The target is a GntR family transcriptional regulator from Sphingobacteriaceae: MFPYKNVINIDKDSKMAVYIQIANAIVNGIRNGTLKAGTHLPGSRELARILSVHRKTVIAAYDELDAQGWINIFPRRYVAVSERIPSLNPRKWNPQTA

The starting binder is a nanobody, numbered sequentially along its chain: QVQLQESGGGLVQPGGSLRLSCAASGFTSDITRMRWYRQAPGEEREFVAFITRFSGYTNYADSVKGRFTISRDNGKNTLYLQMNSLKPEDTAVYFCVARDFDGDLSWGQGTQVTVSS

Folding the sequences together gives this model.
């Protein structure tokens, strides 16, 4: 099982929004193979408890990951790593500059 | 319990432009992603574009890339679709769709766009 609490180190003092930090850590886990295609991720409430963040922060991370093809959100069922991982040269995150 | 109201549809000539709007009300704080779909007579609904709430990441159907631009106003809970270089094949009812945190979809009633010479 992917060690979410140990791998995702939230820095609330960072200029990077927390949801981006969560999304980046999940992308890194996918890219390095520790999160395999089809692996179920925790639901948004469960991950929020694990990481001690607001549920809306996890939902933001999951929606961005799903929109860009890293994971699939199956409503009221589960969330899983996409079976078609973005290219061997993964897309860079394109977070909005404030 | 999100309510969506589209506007801005109408009749335009080929090559013309329209700007569609979709006002969201109700539990709008629970909206994650907003989308435009369209349905031509006798056809199934077709994805047009989406925009994510937080980063503003966008995606478009191949048939509209470079001609349509989706955007949203964070303060007004309003979704827009700027449609340029309109073609007869863009004729359809255009629907605004919102996805909430539970993944449930809310649909507007649609606005008619007709592109005809």
């Amino acid at each position: 099982m992917f060690p979410y609490k140990n791998v995702i180190n939230i820095d609330k003092d960072s200029k990077m929004a927390v949801y981006i930090q969560i999304a980046n850590a999940i992308v890194n886990g996918i890219r390095n193979g520790t999160l395999k295609a089809g692996t179920h991720l925790p639901g948004s409430r469960e991950l929020a408890r694990i990481l001690s963040v607001h549920r809306k922060t996890v939902i933001a991370a999951y929606d961005e990951l799903d929109a860009q093809g890293w994971i699939n959100i199956f409503p009221r069922r589960y969330v899983a790593v996409s079976e078609r991982i973005p290219s061997l040269n993964p897309r860079k995150w394109n977070p909005q500059t404030a | 319990q999100v309510q969506l109201q589209e506007s801005g549809g109408g009749l335009v000539q080929p090559g013309g432009s329209l700007r569609l709007s979709c006002a969201a009300s109700g539990f709008t704080s629970d909206i994650t992603r907003m989308r435009w779909y369209r349905q031509a007579p006798g056809e199934e609904r077709e994805f047009v574009a989406f925009i994510t709430r937080f980063s503003g990441y966008t995606n478009y159907a191949d048939s509209v890339k470079g001609r349509f631009t989706i955007s949203r106003d964070n303060g007004k809970n309003t979704l827009y679709l700027q449609m340029n270089s309109l073609k007869p094949e863009d004729t359809a009812v255009y629907f605004c769709v919102a996805r909430d945190f539970d993944g449930d979809l809310s649909w507007g009633q649609g606005t008619q766009v007709t592109v005809s010479s």

All the structures and binding effects that follow were computed, not measured.

Let's begin with R33K+F50K+S55N, which was predicted to impair binding severely. In the parent, the best design so far, the binder's R33 formed salt bridges with target D63 and D66, F50 lay against target A67, and S55 hydrogen-bonded to target E64. The variant had no reliable placement on the target, and we can't assign blame among three simultaneous swaps.

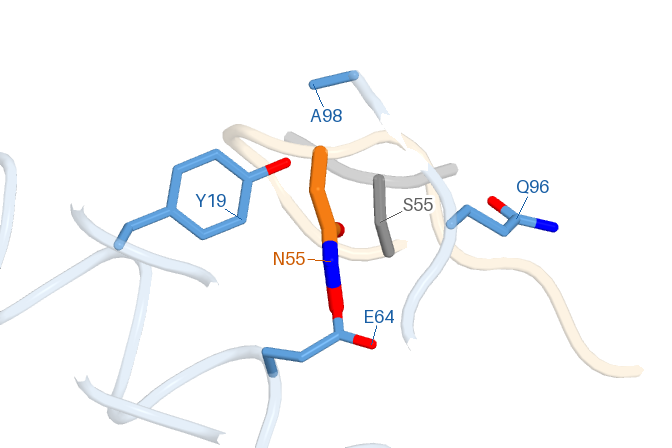
S55N near target Y19, E64, Q96 and A98, with the old side chain gray, the new one orange and target residues blue. The close-ups each come from a single predicted structure, whose polar contacts are dashed; the text goes by what most predictions agree on, which may be fewer bonds.

With D30T+F54L+R99A, computed binding went down sharply. The binder's D30 had only grazed target K56, but F54 had rested on target Y19 and A60, and R99 had paired with target D66. Giving up an aromatic ring and a salt bridge together may have been too costly, as no dependable complex emerged.

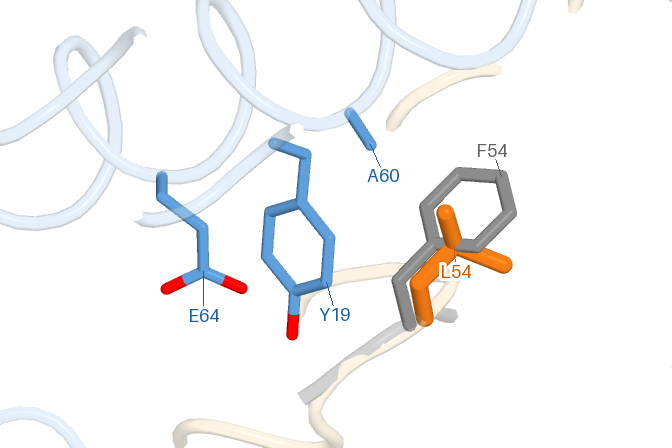
F54L beside target Y19, A60 and E64.

G56H, in CDR2, gave a much poorer predicted binder. The glycine had no steady contact with the target, yet histidine left the binding position uncertain. Lost contacts don't explain that; perhaps the loop needed glycine's flexibility or lacked room for a ring.

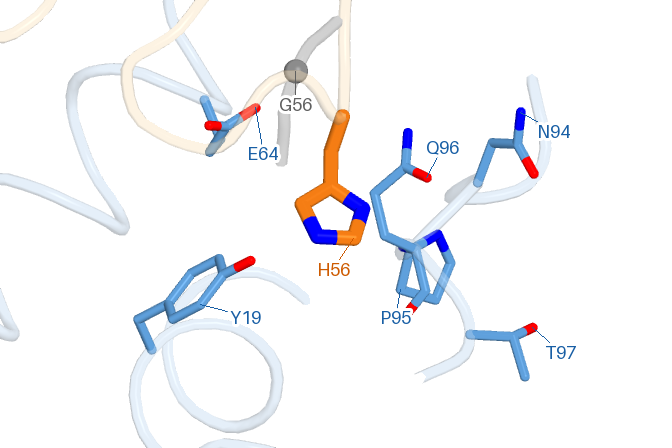
G56H laid onto the parent's pose, near target Y19, E64 and N94 through T97.

F54Y, in the same loop, was predicted to improve binding. Tyrosine kept the ring against target Y19 and A60, and a backbone hydrogen bond to target E64 appeared. Since that bond used the backbone, the added hydroxyl may have helped indirectly, by adjusting how the loop sat. This variant became the parent.

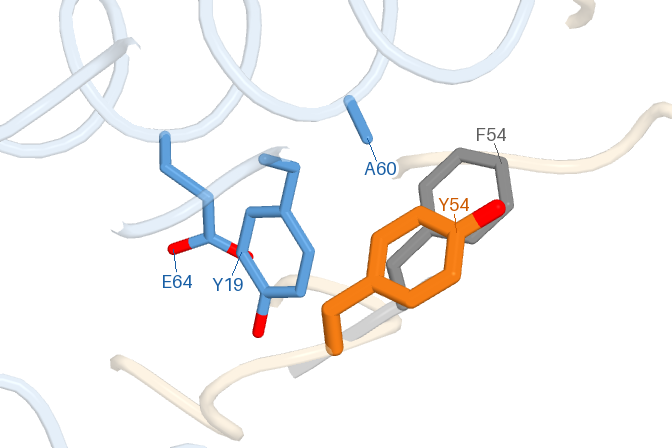
F54Y beside target Y19, A60 and E64.

Over in CDR3, D104R was far inferior by the score. The aspartate had formed a salt bridge with target R76, and the variant found no convincing pose. With the rest of this loop unchanged, turning an attraction into a potential repulsion was probably too disruptive.

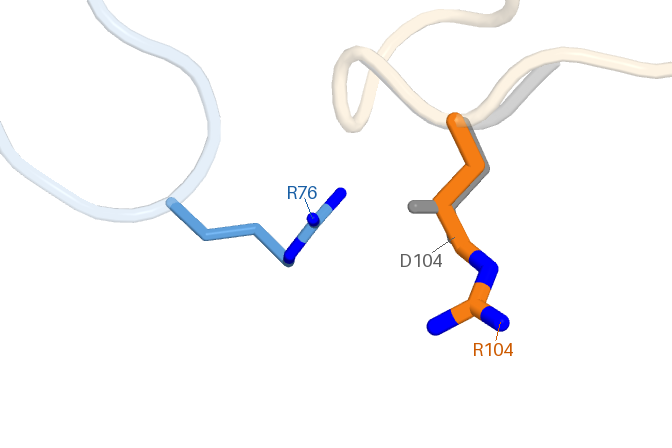
D104R and target R76.

Y57R was predicted to diminish binding greatly. The binder's tyrosine had covered A67 and Q68 on a target helix, and with arginine the complex could not be modelled reliably. This parent may have depended on that packing, though we have no new contacts to confirm it.

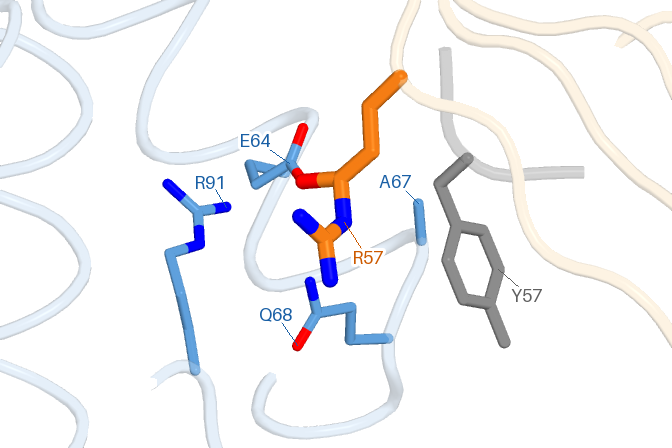
Y57R near target E64, A67, Q68 and R91.

With T32I, in CDR1, computed binding went up. Isoleucine leaned on target D63 just as threonine had, and its larger nonpolar side chain plausibly filled the space better. Nearby, the binder's D30 gained a salt bridge with target K56, while S55 lost a backbone hydrogen bond to target T97. The swap was carried forward.

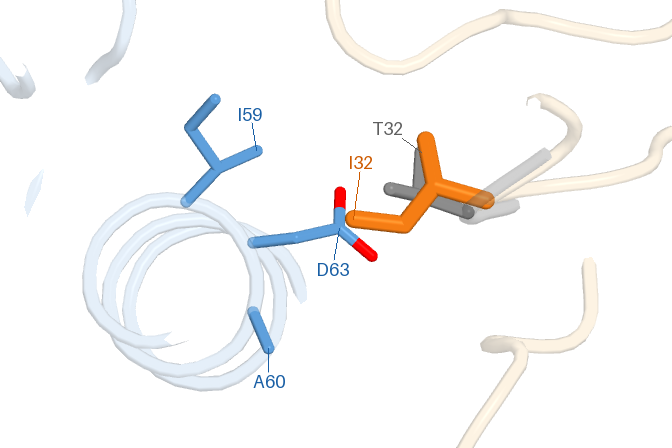
T32I beside target I59, A60 and D63.

G103L+D104R+L105D was predicted to boost binding. The binder's G103 had hardly reached target R76, whereas leucine packed against target P75 and made a backbone hydrogen bond to R76. Position 105 had no steady contact before or after. The pose shifted, the binder's D102 added its own backbone bond to R76, and I32 reached target A60.

Notice that D104R, so damaging alone, still cost a salt bridge and put two positive charges close together. The new contacts with the target loop may have outweighed that, although no single swap can take the credit. All three entered the parent.

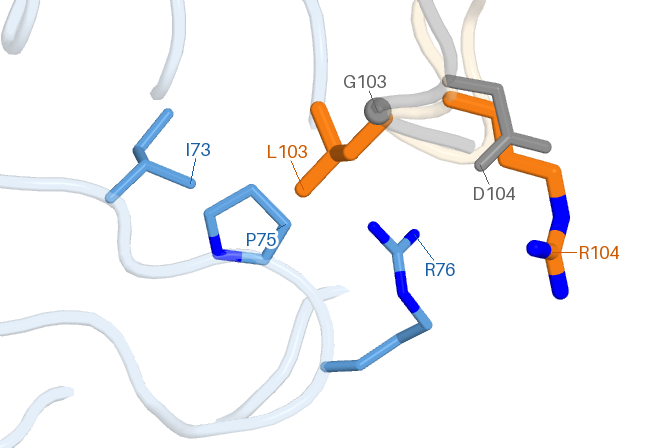
G103L+D104R near target I73, P75 and R76.

Y57F left computed binding essentially unchanged. The binder's tyrosine now touched target A67, Q68 and K92, and phenylalanine kept the first two. The hydroxyl and the K92 contact thus seemed dispensable, and the parent stayed as it was.

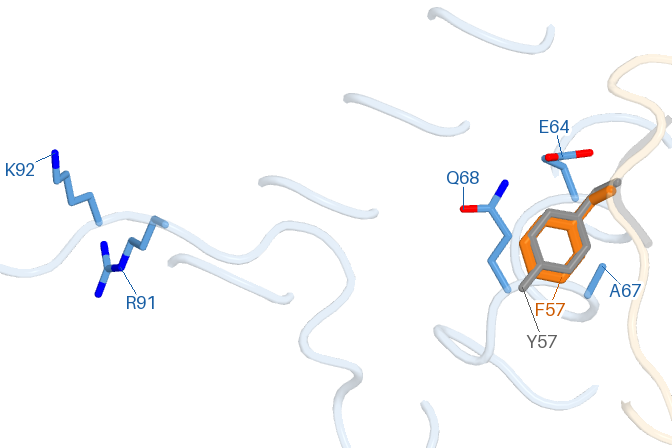
Y57F near target E64, A67, Q68, R91 and K92.

F101Y, in CDR3, was about level with the parent by the score. Both rings lay on target K56 and I59. Tyrosine added a backbone hydrogen bond to target R55, but the binder's I32 lost touch with target A60. Those changes may have offset each other, and phenylalanine was retained.

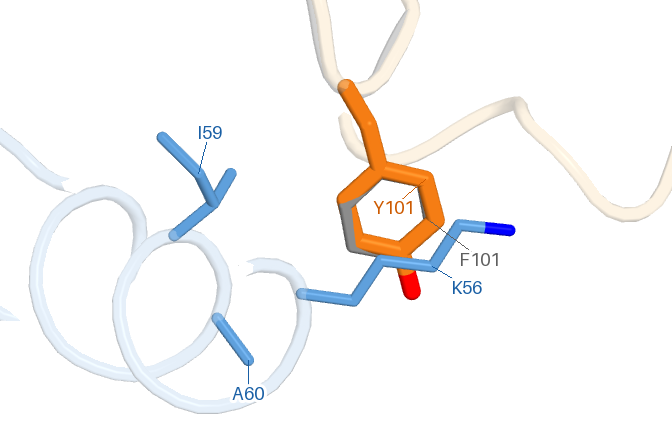
F101Y beside target K56, I59 and A60.

Y57L made no clear difference to predicted binding. Leucine still covered target A67 and Q68, though not K92, and the binder's T52 and S55 each lost a hydrogen bond to target E64. Apparently this position could manage without an aromatic ring. The swap wasn't adopted.

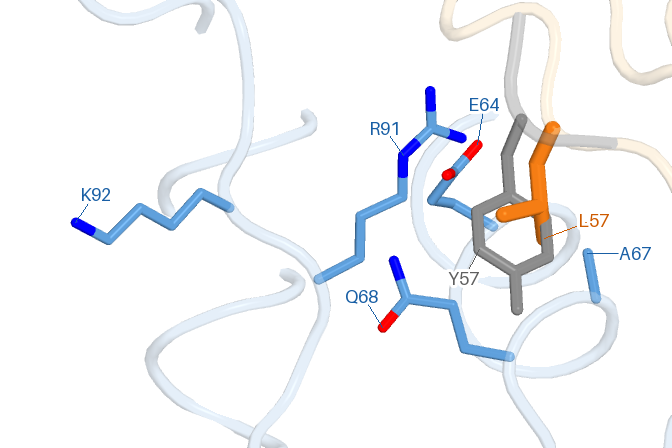
Y57L near target E64, A67, Q68, R91 and K92.

F101L was predicted to impair binding heavily. Leucine still touched target K56 and I59, but three contacts elsewhere disappeared: the binder's D30 salt bridge to target K56, I32 against A60, and the D102 backbone bond to R76. Since tyrosine was tolerated here, a broad ring probably helped hold both CDR1 and CDR3 in place.

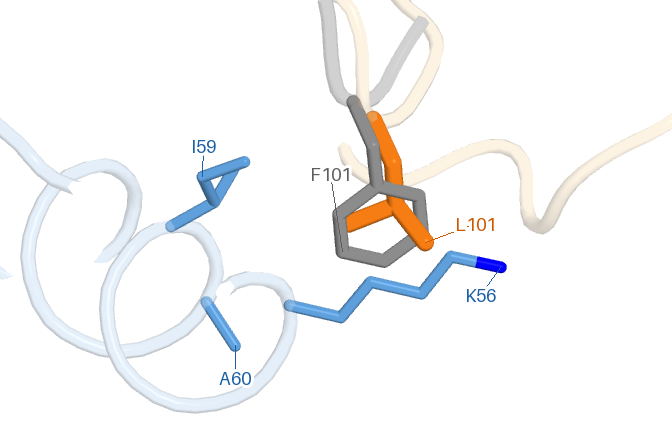
F101L beside target K56, I59 and A60.

I32S made a poorer predicted binder. Isoleucine had spanned target A60 and D63, while serine only brushed D63. Together with the earlier gain over threonine, this suggests that nonpolar bulk suited this stretch of helix.

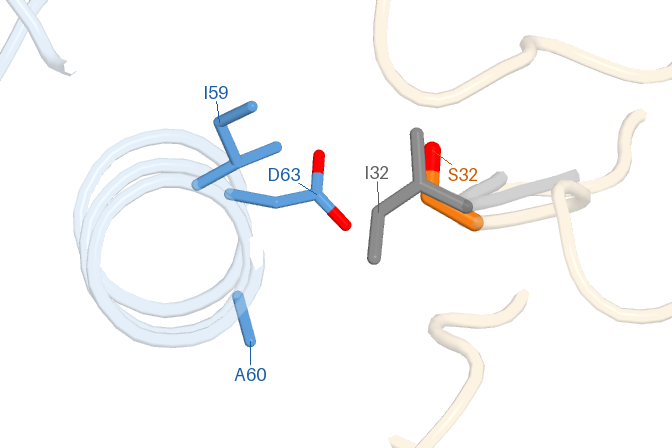
I32S beside target I59, A60 and D63.

Next door, R33I sent computed binding down steeply. The binder's arginine had made salt bridges with target D63 and D66, hydrogen-bonded to the D63 backbone, and packed against D63 and A67. Isoleucine offers neither the charge nor the side-chain hydrogen bonds, which likely explains why no credible pose remained.

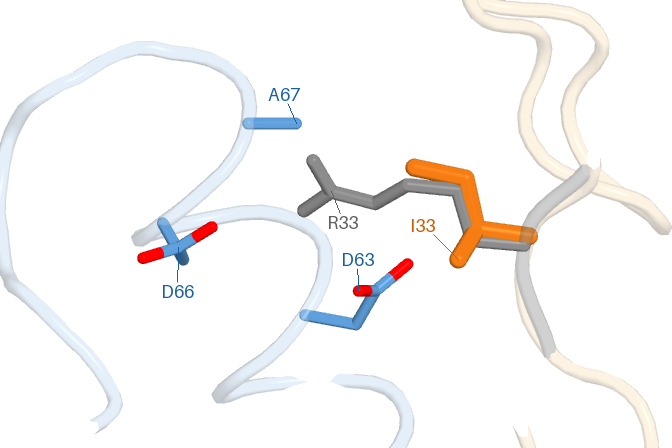
R33I laid onto the parent's pose, near target D63, D66 and A67.

R33K+Y57F+F101Y was greatly inferior by the score. Without a trustworthy pose, neither the binder's R33 network nor its ring contacts at 57 and 101 could be traced. The two aromatic swaps had each been neutral on this parent, so suspicion falls on R33K, although it was never tried alone. Lysine keeps the charge but lacks arginine's forked tip, which can engage several oxygens at once.

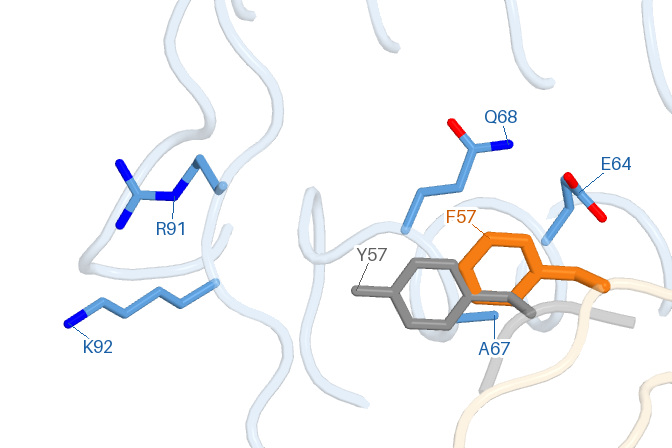
The Y57F swap from this combination, near target E64, A67, Q68, R91 and K92.

T28V+Y54F+Y57R was predicted to improve binding. The binder's position 28 had no steady contact either way, and F54 kept the packing on target Y19 and A60. R57 held on to target A67 and Q68, let go of K92, and formed a salt bridge with E64. The pose moved, costing the binder's I32 its contact with A60, R33 its packing on D63, and T52 its hydrogen bond to E64.

Remember that Y57R had done badly alone on an earlier parent, and that Y54F undid an earlier gain. The altered surroundings may have let arginine reach E64, but we can't separate the three contributions. All were kept.

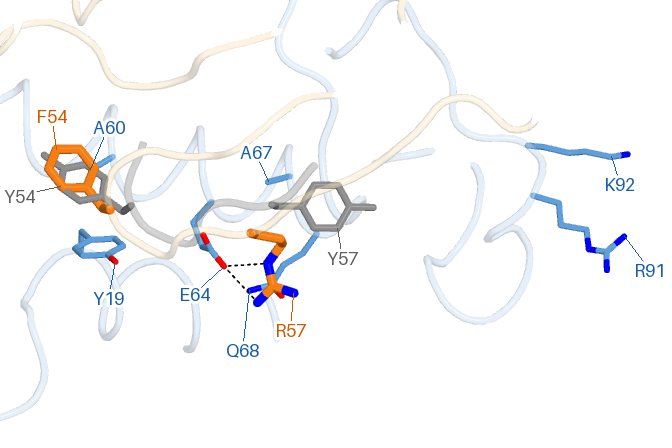
Y57R+Y54F near target Y19, A60, E64, A67, Q68, R91 and K92.

That variant was the best overall, a far better predicted binder than the start, with a confidently modelled interface: QVQLQESGGGLVQPGGSLRLSCAASGFVSDIIRMRWYRQAPGEEREFVAFITRFSGRTNYADSVKGRFTISRDNGKNTLYLQMNSLKPEDTAVYFCVARDFDLRDSWGQGTQVTVSS

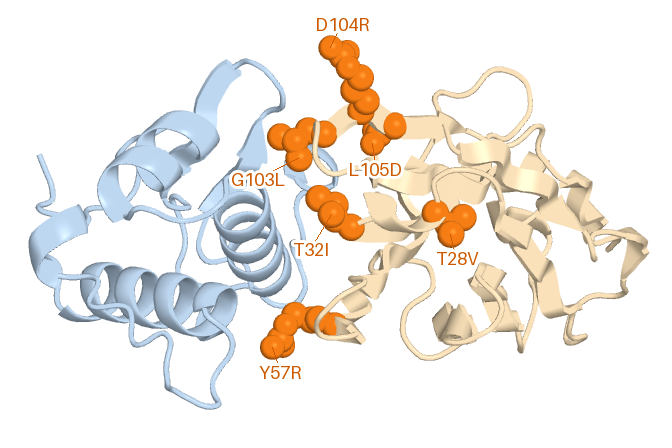
The final complex, with the target pale blue, the binder pale orange, and side chains that differ from the start as orange spheres.

So what does this target want? The predictions favor arginine at binder position 33, facing the target's acidic D63 and D66, and an aromatic ring at 101, lying on target K56 and I59. They favor isoleucine over smaller polar residues at 32. At 54, either phenylalanine or tyrosine covered target Y19 and A60. Position 57 accepted several side chains long enough to pack on target A67 and Q68, with arginine also pairing with E64 in the final setting.

Around that core, the best model used binder F50 against target A67, S55 to hydrogen-bond with E64, and aspartates at 30 and 102 to meet target K56 and R55. Binder L103 rested on target P75, with backbone bonds from 102 and 103 securing R76.

The predictions argue against replacing the binder's R33, trading the ring at 101 for leucine, shrinking 32, or putting histidine in place of G56. They also urge caution with arginine at 57 or 104: each was damaging alone and appeared in a better predicted binder only alongside other swaps.